Side-chain substitutions in a minibinder for a plant SCP domain

A tyrosine on one helix of the target lay at the heart of this site, touched by neighboring turns of the binder's third helix. The target was an SCP domain-containing protein from a flowering plant (Magnoliopsida), and the binder was a 72-residue miniprotein.

Target sequence: MTIGLIASLFISLSRGYETSSDMVQHFLDSHNQARAKVGVPPLKWEPLLATYARVYSNQRRGDCQLIHSTSPYFGENIFWGQGSHWSARDAVEAWVREEQDYHYETNTCSGPDCTHYTQLVWRNTQMVGCAKIICNSGDTFVTCEYYPPGNYVGSRPY

Starting binder: QATEEEKEERRRQLIKIIKELSNIDPEANHEKFEELEKRFDELMFEMDPEERKEALAIAIKALEEFRKRVGQ

Folding the sequences together gives this model.
Amino acid sequence: MTIGLIASLFISLSRGYETSSDMVQHFLDSHNQARAKVGVPPLKWEPLLATYARVYSNQRRGDCQLIHSTSPYFGENIFWGQGSHWSARDAVEAWVREEQDYHYETNTCSGPDCTHYTQLVWRNTQMVGCAKIICNSGDTFVTCEYYPPGNYVGSRPY
Amino acid sequence: QATEEEKEERRRQLIKIIKELSNIDPEANHEKFEELEKRFDELMFEMDPEERKEALAIAIKALEEFRKRVGQ
């Protein structure tokens, strides 16, 4: 029994640790739960989108600023949380919570922003890839990339 | 300060890791996926800001090639 095996067991038993494989499933399940609620098909995980999300998140590591990557090809949701305890589910749930401010019948938003939610449930988006990193500050930064992109002005997500 | 040779080696490693990550099923091969993700994060941490900008361009190019394949 190596030290590495023992450390893996302790991490699993603590329940506070997300493996990279767990994180993929947590991102995907959280998206698809919200999509199922509004009757749109589930997203598939796309490793290249996740790779881009991770490269971009790491570019923000030094300042942790909530700034979009400006990719012309993909939809993008970003999340910042103070401290290191924010999970993949936490980030996605923050975006899903914007539904409470989204008014489908008028396609309007009564809060500061509903575009994270509308991208998340965008019917024609087929794929997602995400990354979570801990910034130099100790804060959490999450990026999700979507293809095809959603949030066309004037169009409803579903 | 990293030498030009060290920067070129990191660039080669990044391209290789992106290719491996693009072709892996995390559910079917979770230990290998964990190793790749760890090596990817270590590589990104070693890079300076200009190297990270180039890494983004490499990732975009890979996605453009992906988009051509699935955009049919």

That tyrosine was Y52. Nearby, binder helix 1 rested on target L48 and T51, while helix 2 stretched from target S20 and S21 to R54 and N58. Every structure and outcome here came from computational prediction, with nothing measured in a laboratory. Each round altered the best design so far, called the reference, and was judged against it.

Round 1 changed F to L at position 33 and gave a far better predicted binder. On helix 2, the phenylalanine had touched target S20, S21 and V24, whereas leucine touched only S20. Binder E34 lost hydrogen bonds to target T19 and S21, but E37 gained one to target S20, and P26 reached target V24. Leucine may have let its neighbors settle more favorably. This design became the reference.

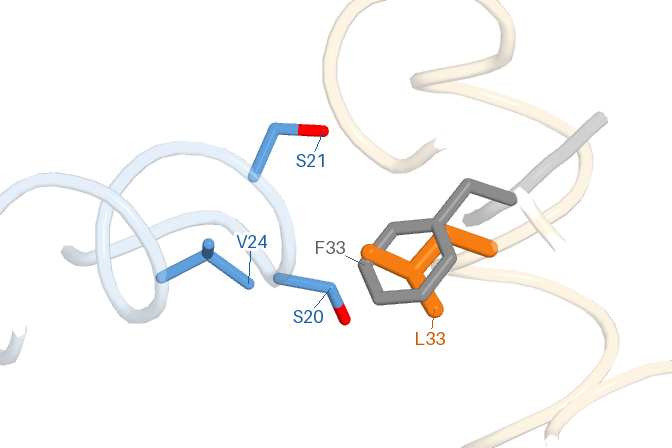
F to L at position 33, with the old side chain gray, the new one orange, and target S20, S21 and V24 blue. The close-ups each come from a single predicted structure, whose polar contacts are dashed; the text follows the consensus of the predictions, so the two can differ.

Round 2 combined F to H at position 66 with R to L at position 69, for a large predicted loss. On helix 3, F66 had nestled among target E46, L48, F74, M127 and Y147, while R69 had no consistent partner. The variant could not be placed reliably on the target. Polar histidine perhaps suited that largely hydrophobic patch poorly, but neither substitution was tested alone.

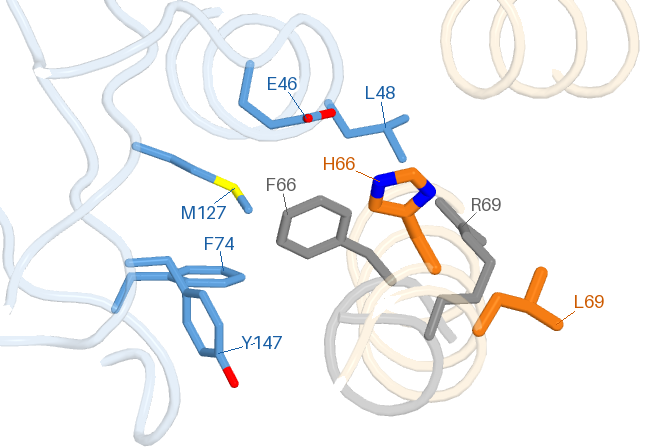
F to H at position 66 and R to L at position 69, with target E46, L48, F74, M127 and Y147.

In round 3, I to K at position 60 was predicted to be beneficial. Isoleucine on helix 3 had only grazed target Y52. Lysine lay against it, and binder L56 gained contact with target Y56. Lysine can rest its carbon chain on a ring while keeping its polar tip in water, which may have helped. It was carried forward.

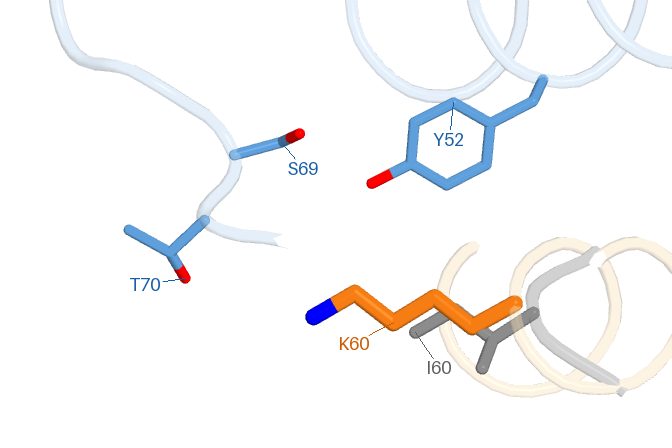
I to K at position 60, with target Y52, S69 and T70.

Round 4, A to F at position 55, underperformed badly in silico. This helix 3 alanine had just brushed target V55. The ring made fuller contact, but binder L21 and S22 lost their hold on target T51 and L48, respectively. Despite new contacts elsewhere, the added bulk seemed to disturb the seating of helix 1.

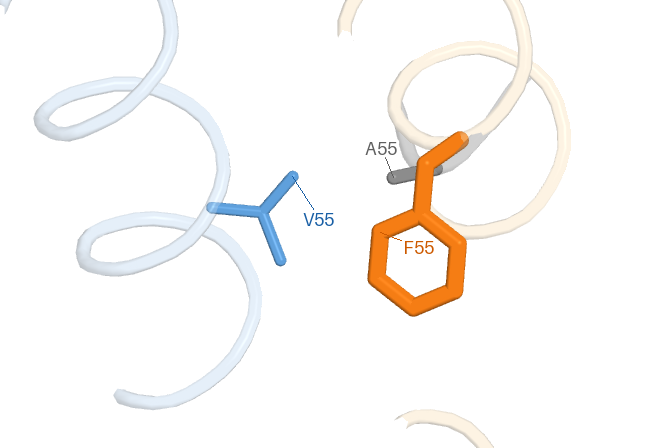
A to F at position 55, beside target V55.

Round 5 changed L to A at position 33, giving a much poorer predicted binder. Leucine's contact with target S20 gave way to a faint one with P47. Binder L21 and P26 also met target P47, while S22 left target L48. A methyl group was probably too small to keep this region in place.

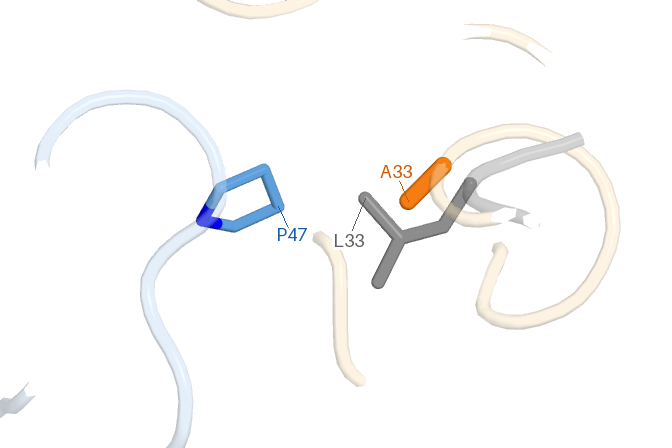
L to A at position 33 near target P47, with the old binder laid onto the new pose.

Round 6 paired I to F at position 18 with H to A at position 30, and it outperformed the reference in silico. On helix 1, isoleucine had reached only target T51, whereas phenylalanine spanned L48, T51 and V55. On helix 2, alanine largely gave up histidine's contact with target S21. Broader hydrophobic coverage was a plausible cause, although either substitution could have contributed. Both were kept.

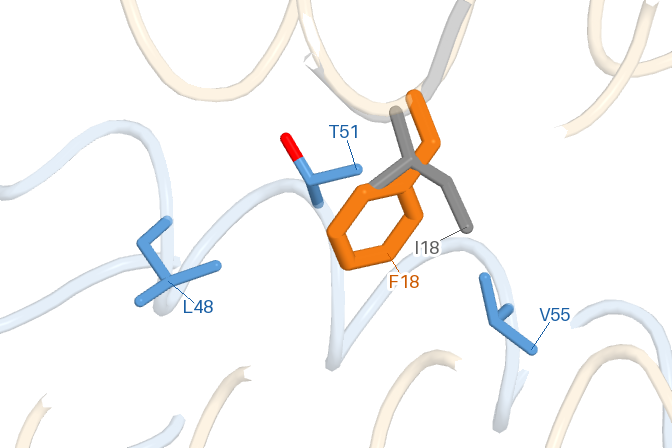
I to F at position 18, with target L48, T51 and V55.

Round 7, K to A at position 60 with F to D at position 66, was predicted to be strongly deleterious. Alanine scarcely reached target Y52 and lacked the hydrogen bond that lysine now made to target T70. Aspartate kept target L48, lost F74, M127 and Y147, and put a negative charge near E46. Repulsion and lost packing were likely costs, though the two substitutions' shares were unresolved.

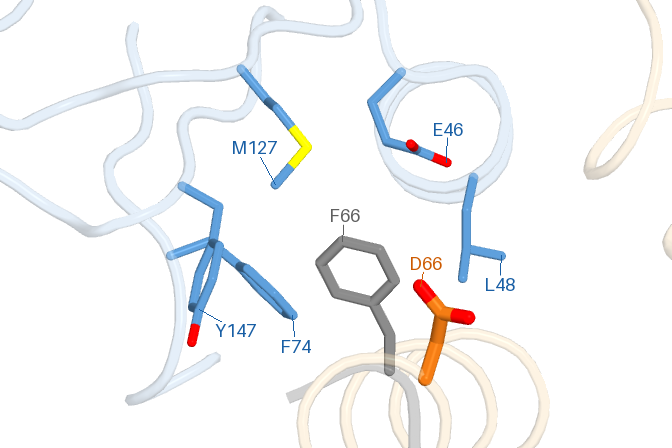
F to D at position 66, among target E46, L48, F74, M127 and Y147.

In round 8, L to Q at position 33 was predicted to be neutral. Glutamine rested on target S20 as leucine had, suggesting that reach and shape mattered more here than hydrophobicity. The reference kept leucine.

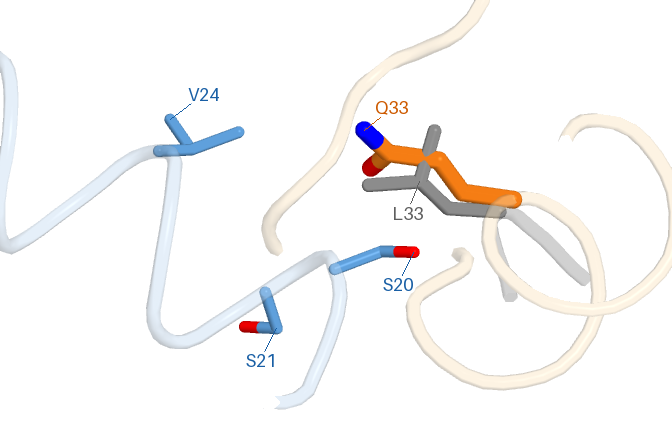
L to Q at position 33, with target S20, S21 and V24.

Round 9 changed F to L at position 66 and performed about as well as the reference in silico. Leucine retained target E46 and L48 and added L49, while giving up F74, M127 and Y147. Binder A62 also met target L48. A smaller hydrophobic side chain apparently sufficed, though phenylalanine stayed in the reference.

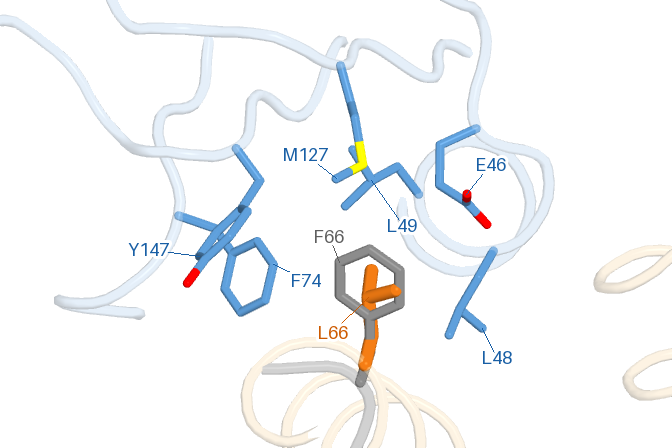
F to L at position 66, among target E46, L48, L49, F74, M127 and Y147.

Round 10 joined E to D at position 34 with F to I at position 40, both on helix 2, and brought a predicted loss. Aspartate kept one hydrogen bond to target S20 but lost the one to its backbone. Isoleucine stayed against target R54 while trading V55 for T51, and binder S22 lost target L48 and T51. Either shortened side chain could have unsettled the fit.

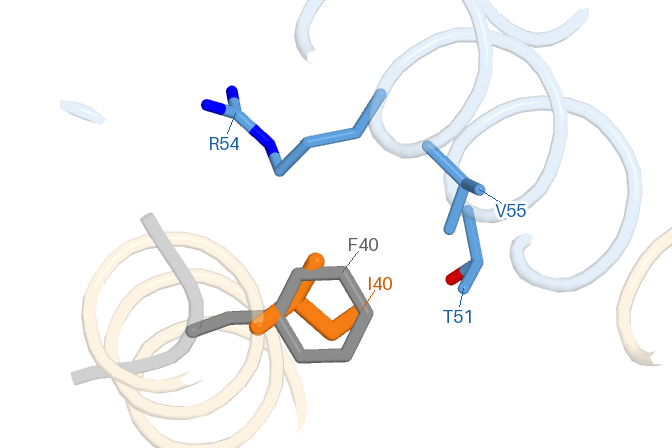
F to I at position 40, with target T51, R54 and V55.

In round 11, A to Q at position 59 was expected to hurt. Alanine on helix 3 had fitted against target Y52 and V55, and glutamine kept only Y52. The binder shifted, taking its F18 off target V55 and its S22 off target L48 and T51. There was probably too little room for a long side chain.

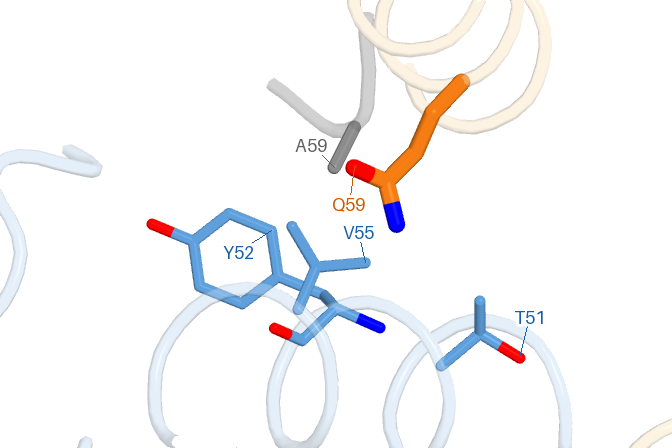
A to Q at position 59, with target T51, Y52 and V55.

Round 12, K to N at position 60 with E to V at position 64, left predicted binding about the same. Asparagine only skimmed target Y52 and S71, without lysine's hydrogen bond to T70. Valine, a turn along helix 3, lost glutamate's marginal contact with target Y73. These contacts appeared dispensable, and neither substitution was adopted.

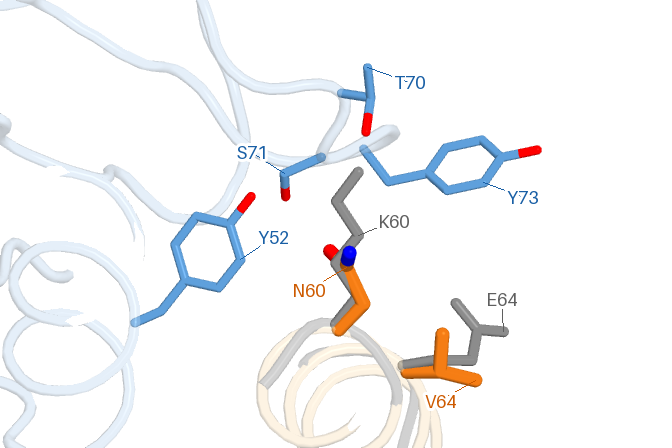
K to N at position 60 and E to V at position 64, with target Y52, T70, S71 and Y73.

Round 13 made E to D at position 34 alone, with no clear predicted gain or loss. Aspartate preserved glutamate's hydrogen bonds to target S20 and added a salt bridge to target R15, to no evident advantage. The reference was unchanged. This pointed to isoleucine at position 40, alone or through the pairing, as the problem in round 10.

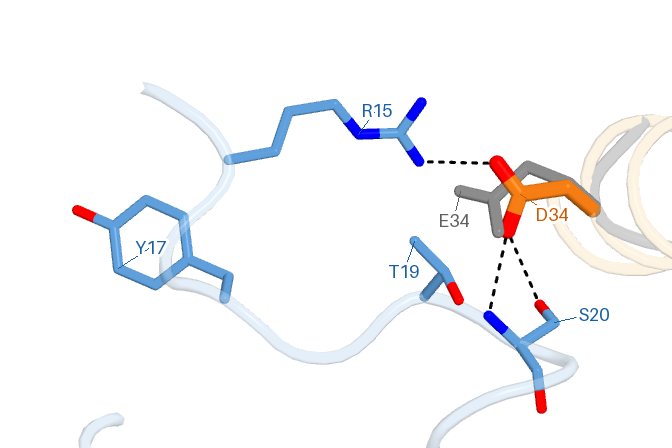
E to D at position 34, with target R15, Y17, T19 and S20.

Round 14, L to I at position 33, produced a large predicted loss. The side chain moved from target S20 to P47 as the binder shifted. Binder S22 lost target L48 and T51, and a new salt bridge from binder E27 to target K44 did not compensate. Isoleucine matches leucine in size but branches closer to the backbone, so shape was the likely cause.

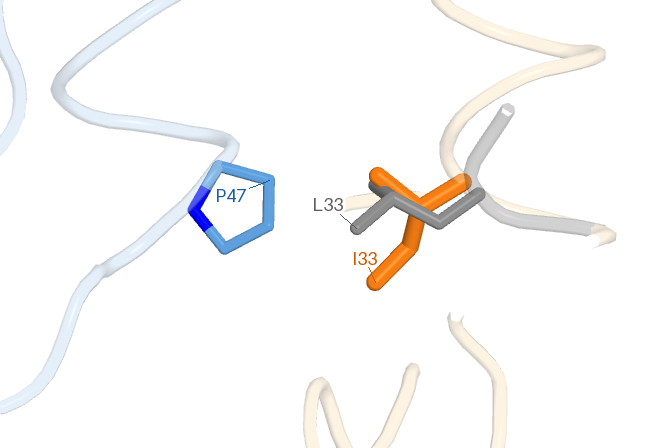
L to I at position 33 near target P47, with the old binder superimposed on the new pose.

Round 15 combined S to N at position 22 with R to S at position 52 and yielded a poorer predicted binder. On helix 1, asparagine still touched target L48, but the backbone hydrogen bond to target T51 disappeared. Position 52, on helix 3, exchanged a glancing contact with target Q59 for one with N58. The pose shifted, pulling binder L33 off target S20. Crowding at position 22 was plausible but was not tested separately.

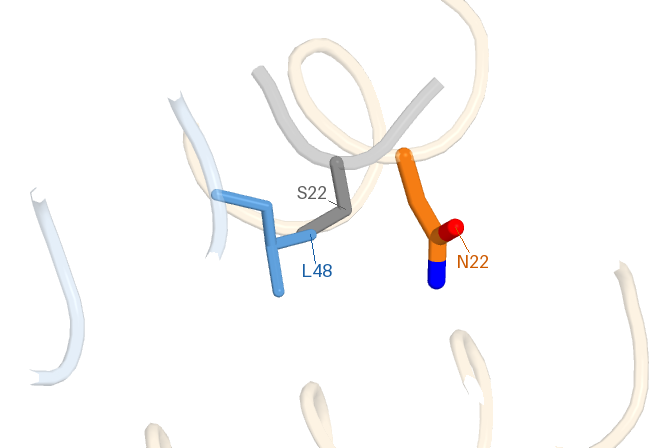
S to N at position 22 beside target L48, with the old binder laid onto the new pose.

Round 16, E to D at position 37 with K to E at position 53, roughly matched the reference in silico. On helix 2, the shorter acid retained both the hydrogen bond to target S20 and the salt bridge to target R54. On helix 3, glutamate formed a hydrogen bond with target Q59, which lysine had hardly reached. Neither substitution was carried forward.

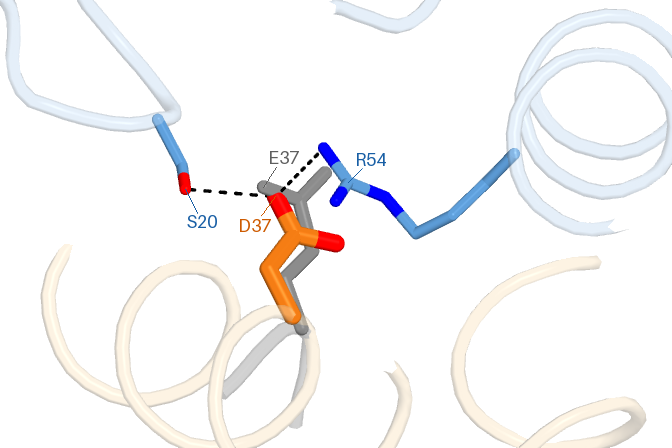
E to D at position 37, with target S20 and R54.

In round 17, K to E at position 60 was expected neither to help nor to hurt. Glutamate lost the hydrogen bond to target T70 and most of the contact with Y52. Lysine stayed, but its earlier advantage over isoleucine now seemed to owe more to polarity or shape than to positive charge or a particular contact.

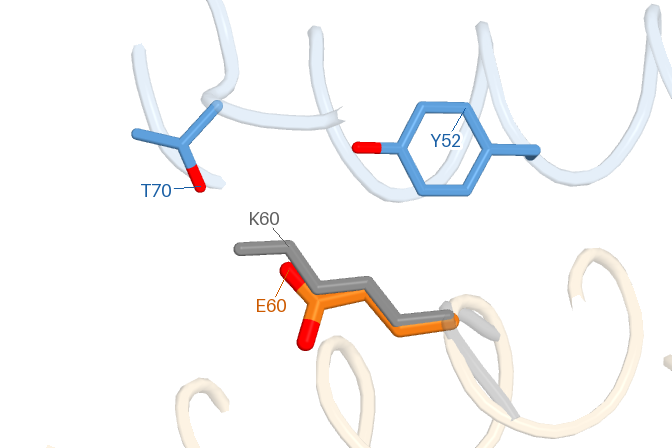
K to E at position 60, with target Y52 and T70.

Round 18 changed L to Y at position 33 and was predicted to be neutral. Tyrosine kept target S20 and added V24, while binder S22 lost its backbone hydrogen bond to target T51. Leucine remained. Ring size alone thus could not explain phenylalanine's poor showing, though that came in an earlier background, and the contacts left the difference unexplained.

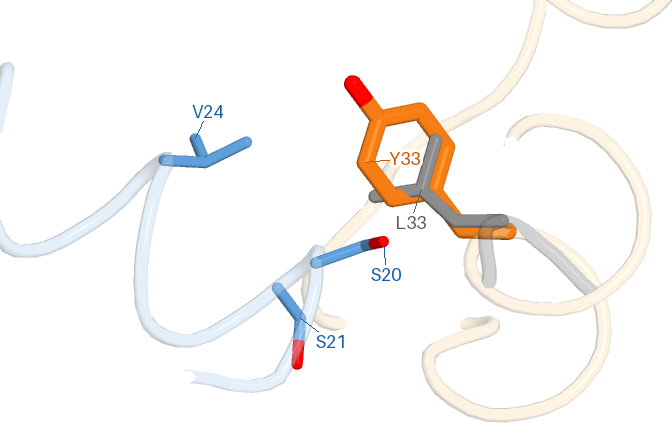
L to Y at position 33, with target S20, S21 and V24.

The best design overall came from round 6 and carried F18, A30, L33 and K60. It was a far better predicted binder than the start, with a confidently modelled interface.

Final binder: QATEEEKEERRRQLIKIFKELSNIDPEANAEKLEELEKRFDELMFEMDPEERKEALAIAKKALEEFRKRVGQ

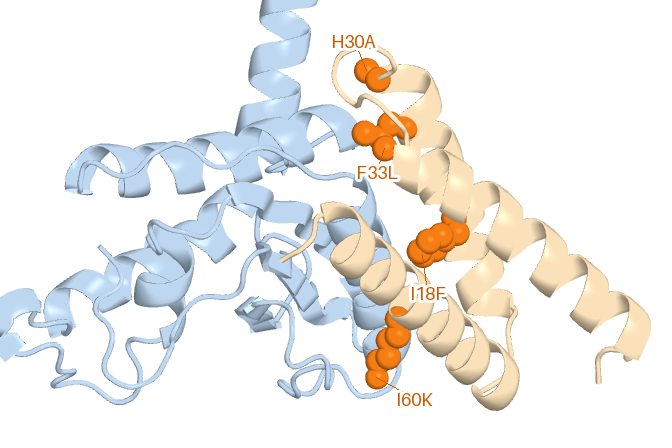
The whole final complex, with the target pale blue, the binder pale orange and side chains that differ from the start as orange spheres.

The predictions favored hydrophobic coverage of the target helix bearing L48, T51, Y52 and V55, supplied by binder F18, F40, L56 and L63. Beside target L48, position 66 did about equally well with phenylalanine or leucine, while paired substitutions that included histidine or aspartate there fared much worse. Close to the target helix, small residues were preferred: alanine at binder positions 55 and 59 and, less certainly, serine at 22.

On the polar side, the favored designs had acids at binder positions 34, 37 and 41, engaging target S20, R54 and N58, and either acid served at 34 and 37. Position 60 accepted several polar residues regardless of charge. Position 33 was more selective, taking leucine, glutamine or tyrosine against target S20. The predictions argued against alanine, isoleucine or phenylalanine at 33, probably against isoleucine at 40, and against bulk at 55 or 59, even when it added contacts elsewhere.